A tyrosine in a loop of the target, a bacterial DUF4440 domain-containing protein, meets the tip of the starting nanobody's CDR3. The structures and binding effects described here are all computed estimates that only experiments could confirm.

Target sequence: MTQSILIDGPRLAGFLALETQVWEALVAGDPEADSRMLTEDFLGVYPSGFSGKTGHCDQLKNGPVMAGYRLSDAQLRIISPDAVLLSYRAAYLPSGTTAWKSMLISSLWENSAEGWRNSFSQDTPEFTAAPECPPEHG

Starting nanobody: EVQLVESGGGLVQPGGSLTLSCAASGSTVSYYTTAWYRQAPGKKRELVAGITSEGNTYYADSVKGRFTISRDNAKNSVYLQMNSLRAEDTAVYYCAVHLNVYSGDPHWGQGTLVTVSS

This is the structural model for those sequences.
């Protein structure tokens, strides 16, 4: 018998904070900070195609890939004590561009002896409206 | 600023071969997924082949077994070896790089024309 665990606000905020550390690495252009958040077998499913940990981190070796971001509408689904699925909307500004974009992201976080790490991420581009940077931290 | 310059296009007989080159500057190409696309007159631009930062390759079904993509990191270049060319391979071929994994809109080169004709 398997039962899904419903998430409360403190658990959601915690995993959103972990996801935010990845976004901060993308903004800083920091491949080591990015690498610390990913499992060795990480799989990313992106508009550019599939990418592993090496590809996700290597994109930062030439500097930041994001100039700004805002995360919203976050939802957490607990899969097991050691696995959770975080889904959310990201408004983002790619480095070297002037137009904000939006995507819906699902990230799998898995716990091990090394702590919680991102093992899978999938992006769904959102094309129905142009996103705006929220006013607080644009 | 990233610049991609394609070369190697031209006129070739059916069954012939060509090698296209994509020379990149302003960024290290091995950090990203690089792909070749082509666009024939009146058709949408379509994927031909790609190579990931990890070195994994993928191909459109229409070119598998005939085309080979490769990368030379020392020359910061990506190549498309095209063998057993057919009339339907006639197109402008574009090199493209995805400067981050999150964008479906790559940075494009200017293109090189391949004409396969008797």
């Amino acid at each position: 018998m398997t039962q899904s665990i419903l998430i409360d606000g403190p658990r959601l905020a915690g995993f959103l904070a972990l996801e935010t550390q990845v976004w901060e690495a993308l903004v800083a252009g920091d491949p080591e900070a990015d690498s610390r958040m990913l499992t060795e077998d990480f799989l990313g499913v992106y508009p550019s195609g599939f990418s592993g940990k090496t590809g996700h981190c290597d994109q930062l070796k030439n500097g930041p890939v994001m100039a700004g971001y805002r995360l919203s509408d976050a939802q957490l689904r607990i899969i097991s004590p050691d696995a959770v699925l975080l889904s959310y909307r990201a408004a983002y500004l790619p480095s070297g561009t002037t137009a904000w974009k939006s995507m819906l992201i699902s990230s799998l976080w898995e716990n091990s002896a090394e702590g919680w790490r991102n093992s899978f991420s999938q992006d769904t581009p959102e094309f129905t409206a142009a996103p705006e940077c929220p006013p607080e931290h644009g | 600023e990233v610049q991609l310059v394609e070369s190697g296009g031209g006129l070739v007989q059916p069954g012939g071969s060509l090698t296209l080159s994509c020379a990149a500057s302003g960024s290290t190409v091995s950090y990203y997924t690089t792909a070749w696309y082509r666009q024939a007159p009146g058709k949408k631009r379509e994927l031909v082949a790609g190579i990931t930062s990890e070195g994994n390759t993928y191909y459109a079904d229409s070119v598998k077994g005939r085309f080979t993509i490769s990368r030379d990191n020392a020359k910061n270049s990506v190549y498309l070896q095209m063998n057993s060319l057919r009339a339907e391979d006639t197109a402008v071929y574009y090199c493209a790089v995805h400067l981050n994994v999150y964008s479906g809109d790559p940075h494009w080169g200017q293109g090189t024309l391949v004409t396969v004709s008797s």

Numbering runs sequentially along each chain, without an antibody scheme. The tyrosine is target Y46, and binder V101 and Y102 rest against it, while CDR1 and CDR2 lie along the helix spanning target T54 to N62. Each trial modifies the parent, the best design so far.

## Trial 1: V101Y and G104M

Is the V101Y, G104M variant predicted to outperform the parent? No, it underperforms. In CDR3, V101 sits against target Y46 and Q59, while G104 only grazes target P47. The variant has no reliable pose. Added bulk may crowd the loop, though either replacement could be responsible.

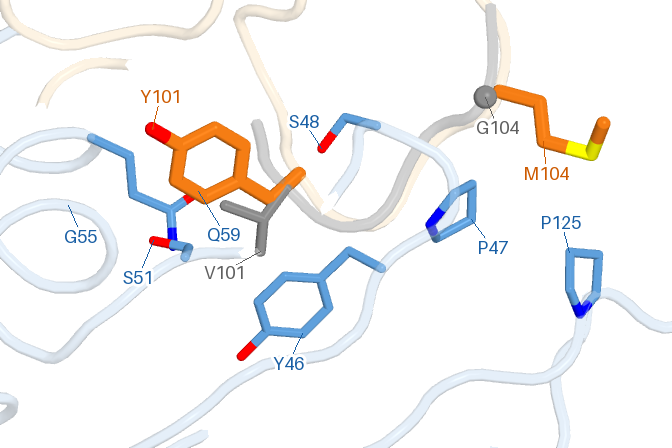
V101Y and G104M near target Y46, P47 and Q59, with old side chains gray, new ones orange and target residues blue. In every panel, a dashed line is a polar contact in that particular model; only those that persist from model to model count as bonds in the text.

## Trial 2: V101P

Does V101P make a stronger or weaker predicted binder? A weaker one. The backbone of binder V101 hydrogen-bonds to target S48 and Q59. Proline lacks an amide hydrogen and restricts backbone shape, so it plausibly disrupts this arrangement, although its placement is uncertain.

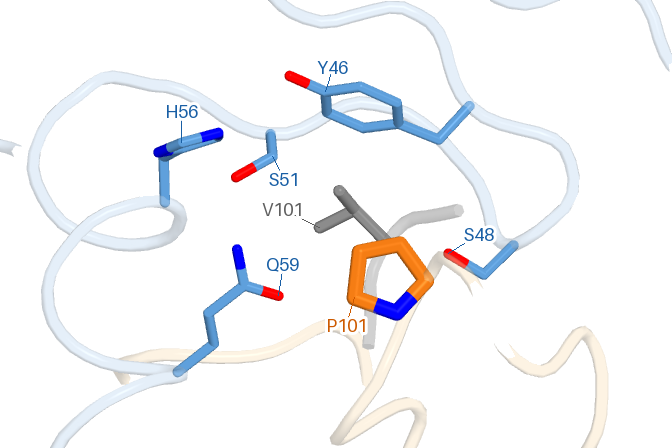
V101P beside target Y46, S48 and Q59.

## Trial 3: H98A and Y102T

Should H98A and Y102T go forward? No, they seem to undermine modelled binding. Binder H98 touches target S48, while binder Y102 nestles among target L26, Y46, M66 and M103 and hydrogen-bonds to H56. No dependable pose emerges, perhaps because removing both CDR3 rings sacrifices too much packing.

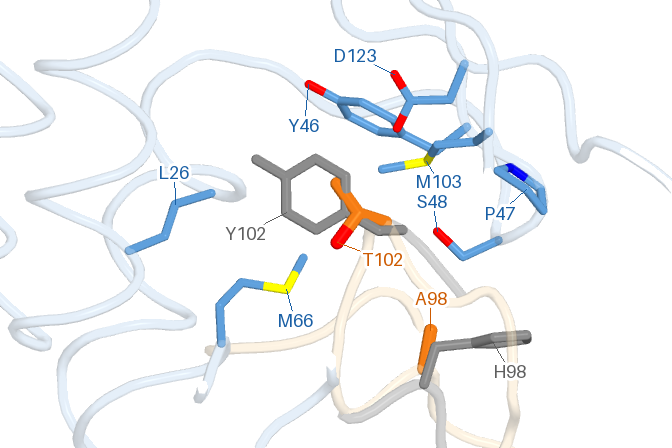
H98A and Y102T with target L26, Y46, S48, M66 and M103.

## Trial 4: G26D and T28S

Is G26D with T28S expected to enhance affinity, reduce it or be neutral? To reduce it. In CDR1, G26 makes no lasting contact and T28 only brushes target N62. The variant cannot be placed confidently, and these sparse contacts do not explain the loss.

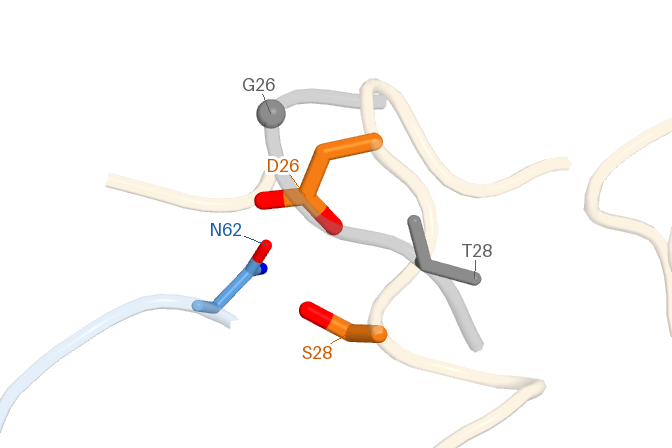
G26D and T28S laid onto the parent's pose, with target N62.

## Trial 5: V101I

Is V101I predicted to outperform the parent? Yes, and this variant becomes the new parent. Isoleucine keeps valine's packing against target Y46 and Q59 and its backbone hydrogen bonds to S48 and Q59, and also reaches target H56. The extra carbon probably fills spare room while preserving the loop's shape.

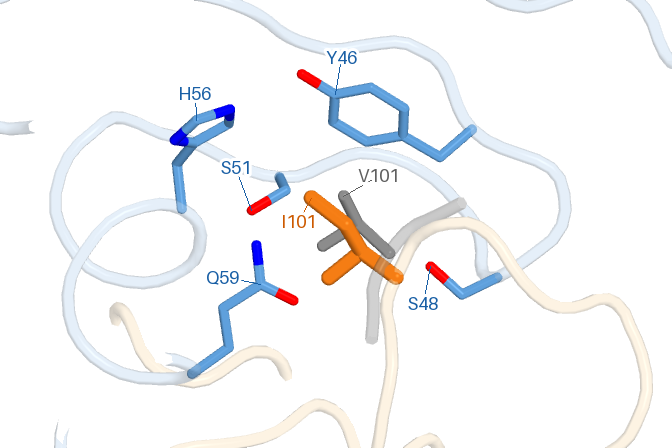
V101I among target Y46, S48, H56 and Q59.

## Trial 6: Y32L and N56S

Do Y32L and N56S give a stronger or weaker predicted binder? A stronger one, and both are carried forward. In CDR1, leucine lies against target Q59 as tyrosine did, while CDR2 position 56 has no steady contact before or after. The backbone of binder T28 gains a hydrogen bond to target N62, but binder S53 and E54 lose contacts with target G55 and G52, respectively. The loops may be settling differently, and neither replacement can be credited alone.

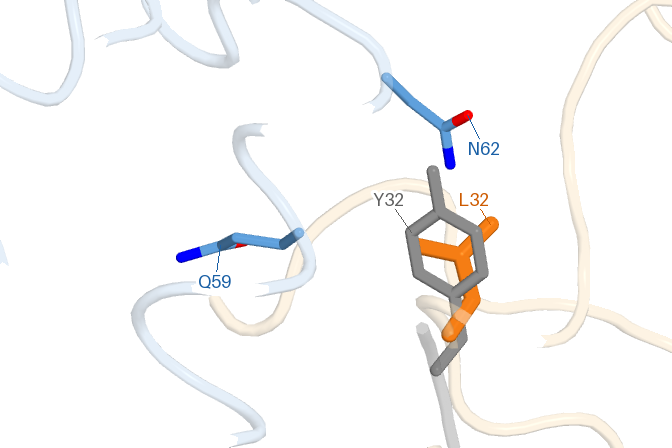
Y32L beside target Q59 and N62.

## Trial 7: S27N and I101L

Should S27N and I101L go into affinity maturation? They are optional: computed binding is about the same, and the parent stays. Binder position 27 trades its hydrogen bond to target N62 for simple packing. Leucine keeps isoleucine's contacts and adds target S51, suggesting that either side chain fits, although the replacements could offset each other.

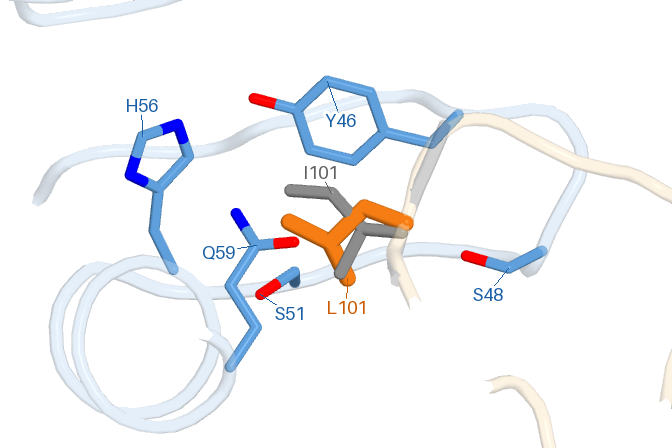
I101L among target Y46, S51, H56 and Q59.

## Trial 8: E54R and Y102W

How does E54R with Y102W classify in predicted affinity? As strongly reducing, with no trustworthy pose. In CDR2, E54 touches target T54 and hydrogen-bonds to the G55 backbone, and arginine reverses its charge. Tryptophan may also be too large for the pocket holding binder Y102, but the effects cannot be separated.

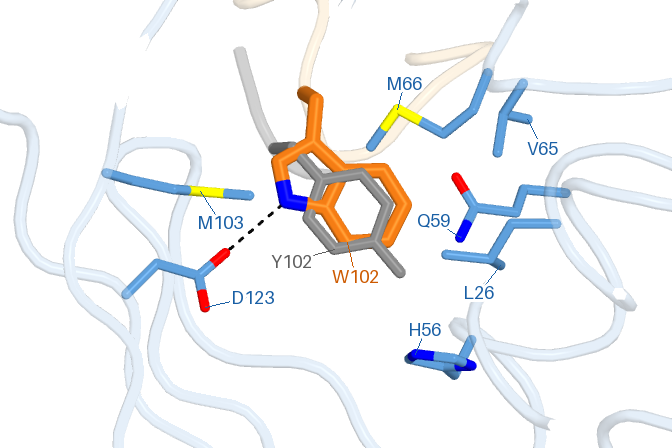
Y102W among target L26, H56, M66 and M103.

## Trial 9: Y31F and L99A

Is the Y31F, L99A variant expected to bind better than the parent? No, it does worse. In CDR1, phenylalanine still lies against target D58 and K61, but lacks a hydroxyl that may suit those charged neighbours. Alanine gives up binder L99's faint touch on target V65, and binder S27 loses its hydrogen bond to target N62. A new contact between binder Y102 and target V65 apparently does not compensate.

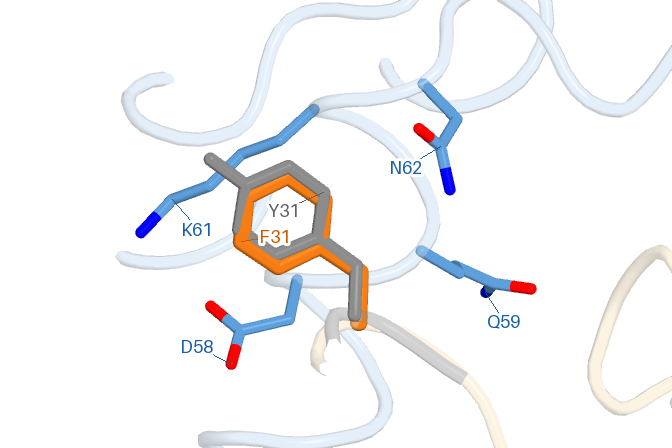
Y31F beside target D58, K61 and N62.

## Trial 10: E54D and H98N

Which describes E54D with H98N, a stronger predicted binder or a weaker one? A far weaker one. Both side chains shrink, which might loosen the hold of binder position 54 on target T54 and G55, and of position 98 on target S48. Without a reliable pose, the cause stays open.

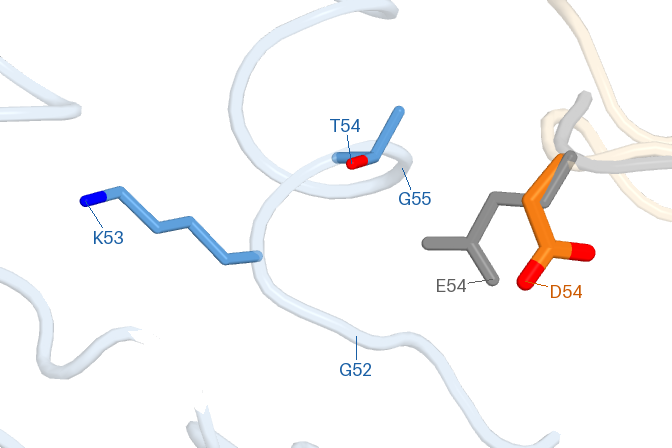
E54D laid onto the parent's pose, near target G52, T54 and G55.

## Trial 11: I101M and Y102H

Should I101M and Y102H be kept? No, they seem to undermine modelled binding severely. Methionine still meets target Y46, H56 and Q59, but isoleucine's backbone hydrogen bonds are gone. Histidine leaves target L26, Y46 and M66 for W23, I105 and D123, retaining M103. The CDR3 tip appears to shift, and its new contacts seem a poor exchange for the old.

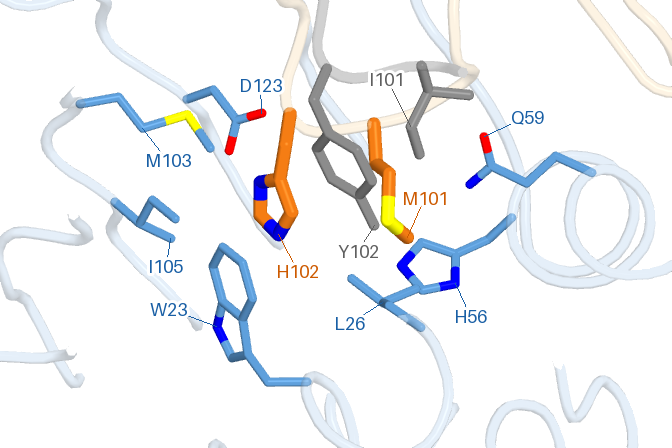
I101M and Y102H with target W23, H56, M103, I105 and D123.

## Trial 12: Y31R and L32Y

Is Y31R with L32Y predicted to be affinity-enhancing, affinity-reducing or neutral? Sharply affinity-reducing. The parent's Y31 lies against target D58 and K61, and its L32 against target Q59, whereas the variant finds no convincing pose. Tyrosine at position 32 was accommodated earlier, so suspicion leans toward arginine, which removes a flat ring and may repel target K61.

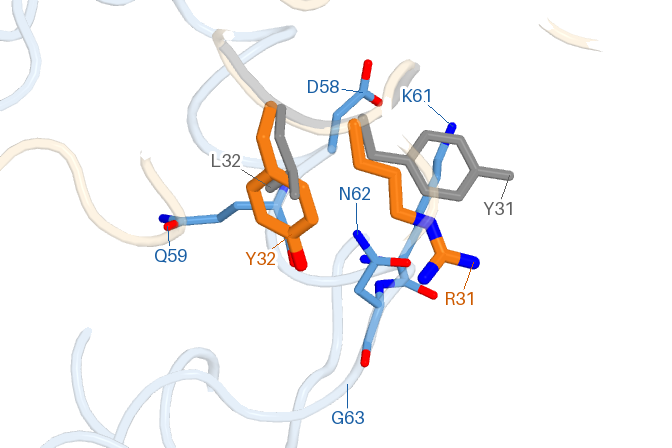
Y31R and L32Y laid onto the parent's pose, near target D58, Q59 and K61.

## Trial 13: T33R and E54D

Does T33R with E54D outperform the parent in predicted binding? Yes, by a wide margin, and both are carried forward. In CDR1, T33 had no steady contact, but arginine reaches target S48 and G49 and hydrogen-bonds to the backbone of S48 and F50. Its long side chain and hydrogen-bond donors suit exposed carbonyls. Binder D54 keeps target T54 but loses the bond to G55, while binder S53 gains one to target D58. Arginine is a plausible driver, though it is not tested alone.

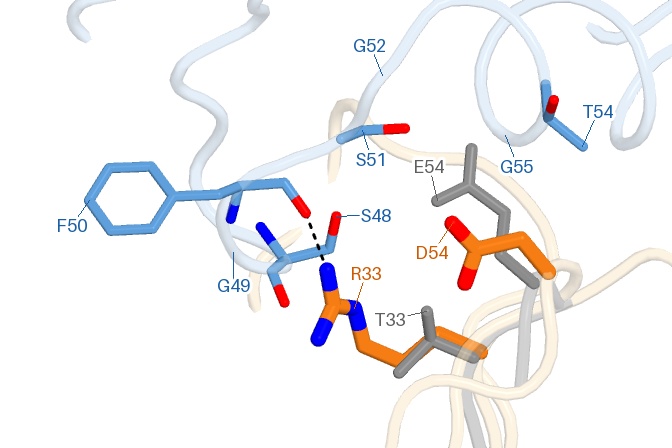
T33R and E54D with target S48, G49, F50 and T54.

## Trial 14: S53N and H98N

Do S53N and H98N strengthen or weaken computed binding? They weaken it. Binder N53 keeps a hydrogen bond to target D58 but moves its packing to T54, whose backbone it also bonds. Binder N98 touches target S48 as histidine did. These contacts do not readily explain the decline.

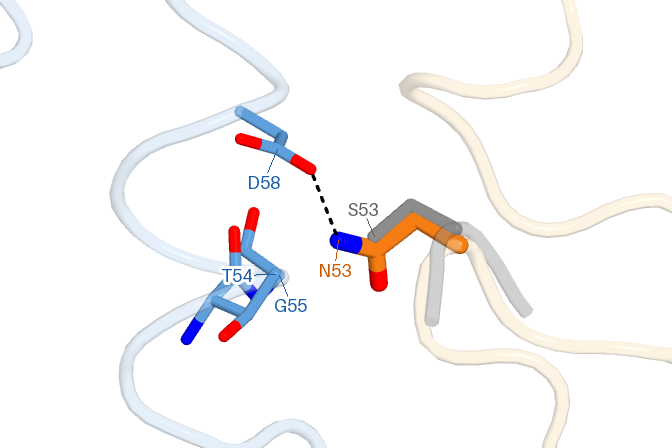
S53N beside target T54, G55 and D58.

## Trial 15: Y31R and R33T

Should Y31R and R33T go forward? No, predicted binding falls steeply, and no pose is dependable. CDR1 loses both the ring against target D58 and K61 and the arginine that bonds to the backbone of target S48 and F50. Both losses probably matter.

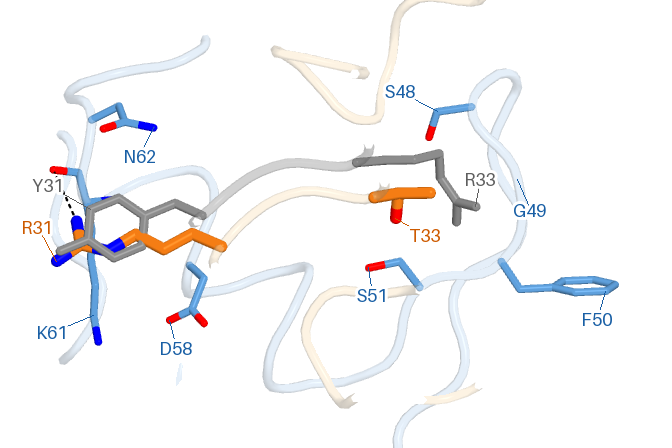
Y31R and R33T with target S48, F50, D58 and K61.

## The resulting design

Which design fares best overall? The one from trial 13, carrying Y32L, T33R, E54D, N56S and V101I. It is predicted to bind far better than the start, with a confidently modelled interface.

Final sequence: EVQLVESGGGLVQPGGSLTLSCAASGSTVSYLRTAWYRQAPGKKRELVAGITSDGSTYYADSVKGRFTISRDNAKNSVYLQMNSLRAEDTAVYYCAVHLNIYSGDPHWGQGTLVTVSS

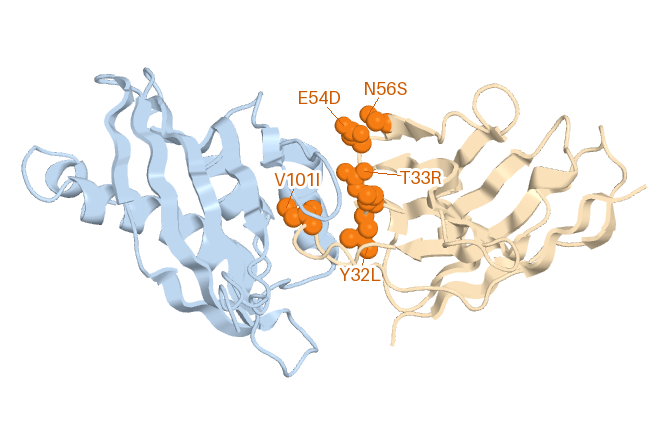
The final complex, with the target pale blue, the binder pale orange and side chains that differ from the start as orange spheres.

What does this target want from a binder? The predictions favor a medium-sized, branched hydrophobic residue at binder position 101, isoleucine or perhaps leucine, with its backbone bonded to target S48 and Q59. They favor tyrosine at binder position 102, whose ring sits among target L26, Y46, M66 and M103, and which hydrogen-bonds to target Q59 in the final model.

Around this core, the favored binder has Y31 against target D58 and K61, L32 against target Q59, and R33 reaching the backbone of target S48 and F50. Polar binder residues S53, D54 and H98 meet target D58, T54 and S48, respectively.

The predictions argue against proline at binder position 101. On the evidence of paired replacements only, they also disfavor tyrosine or methionine there, arginine at position 31, and the substitutes tried for binder H98 and Y102.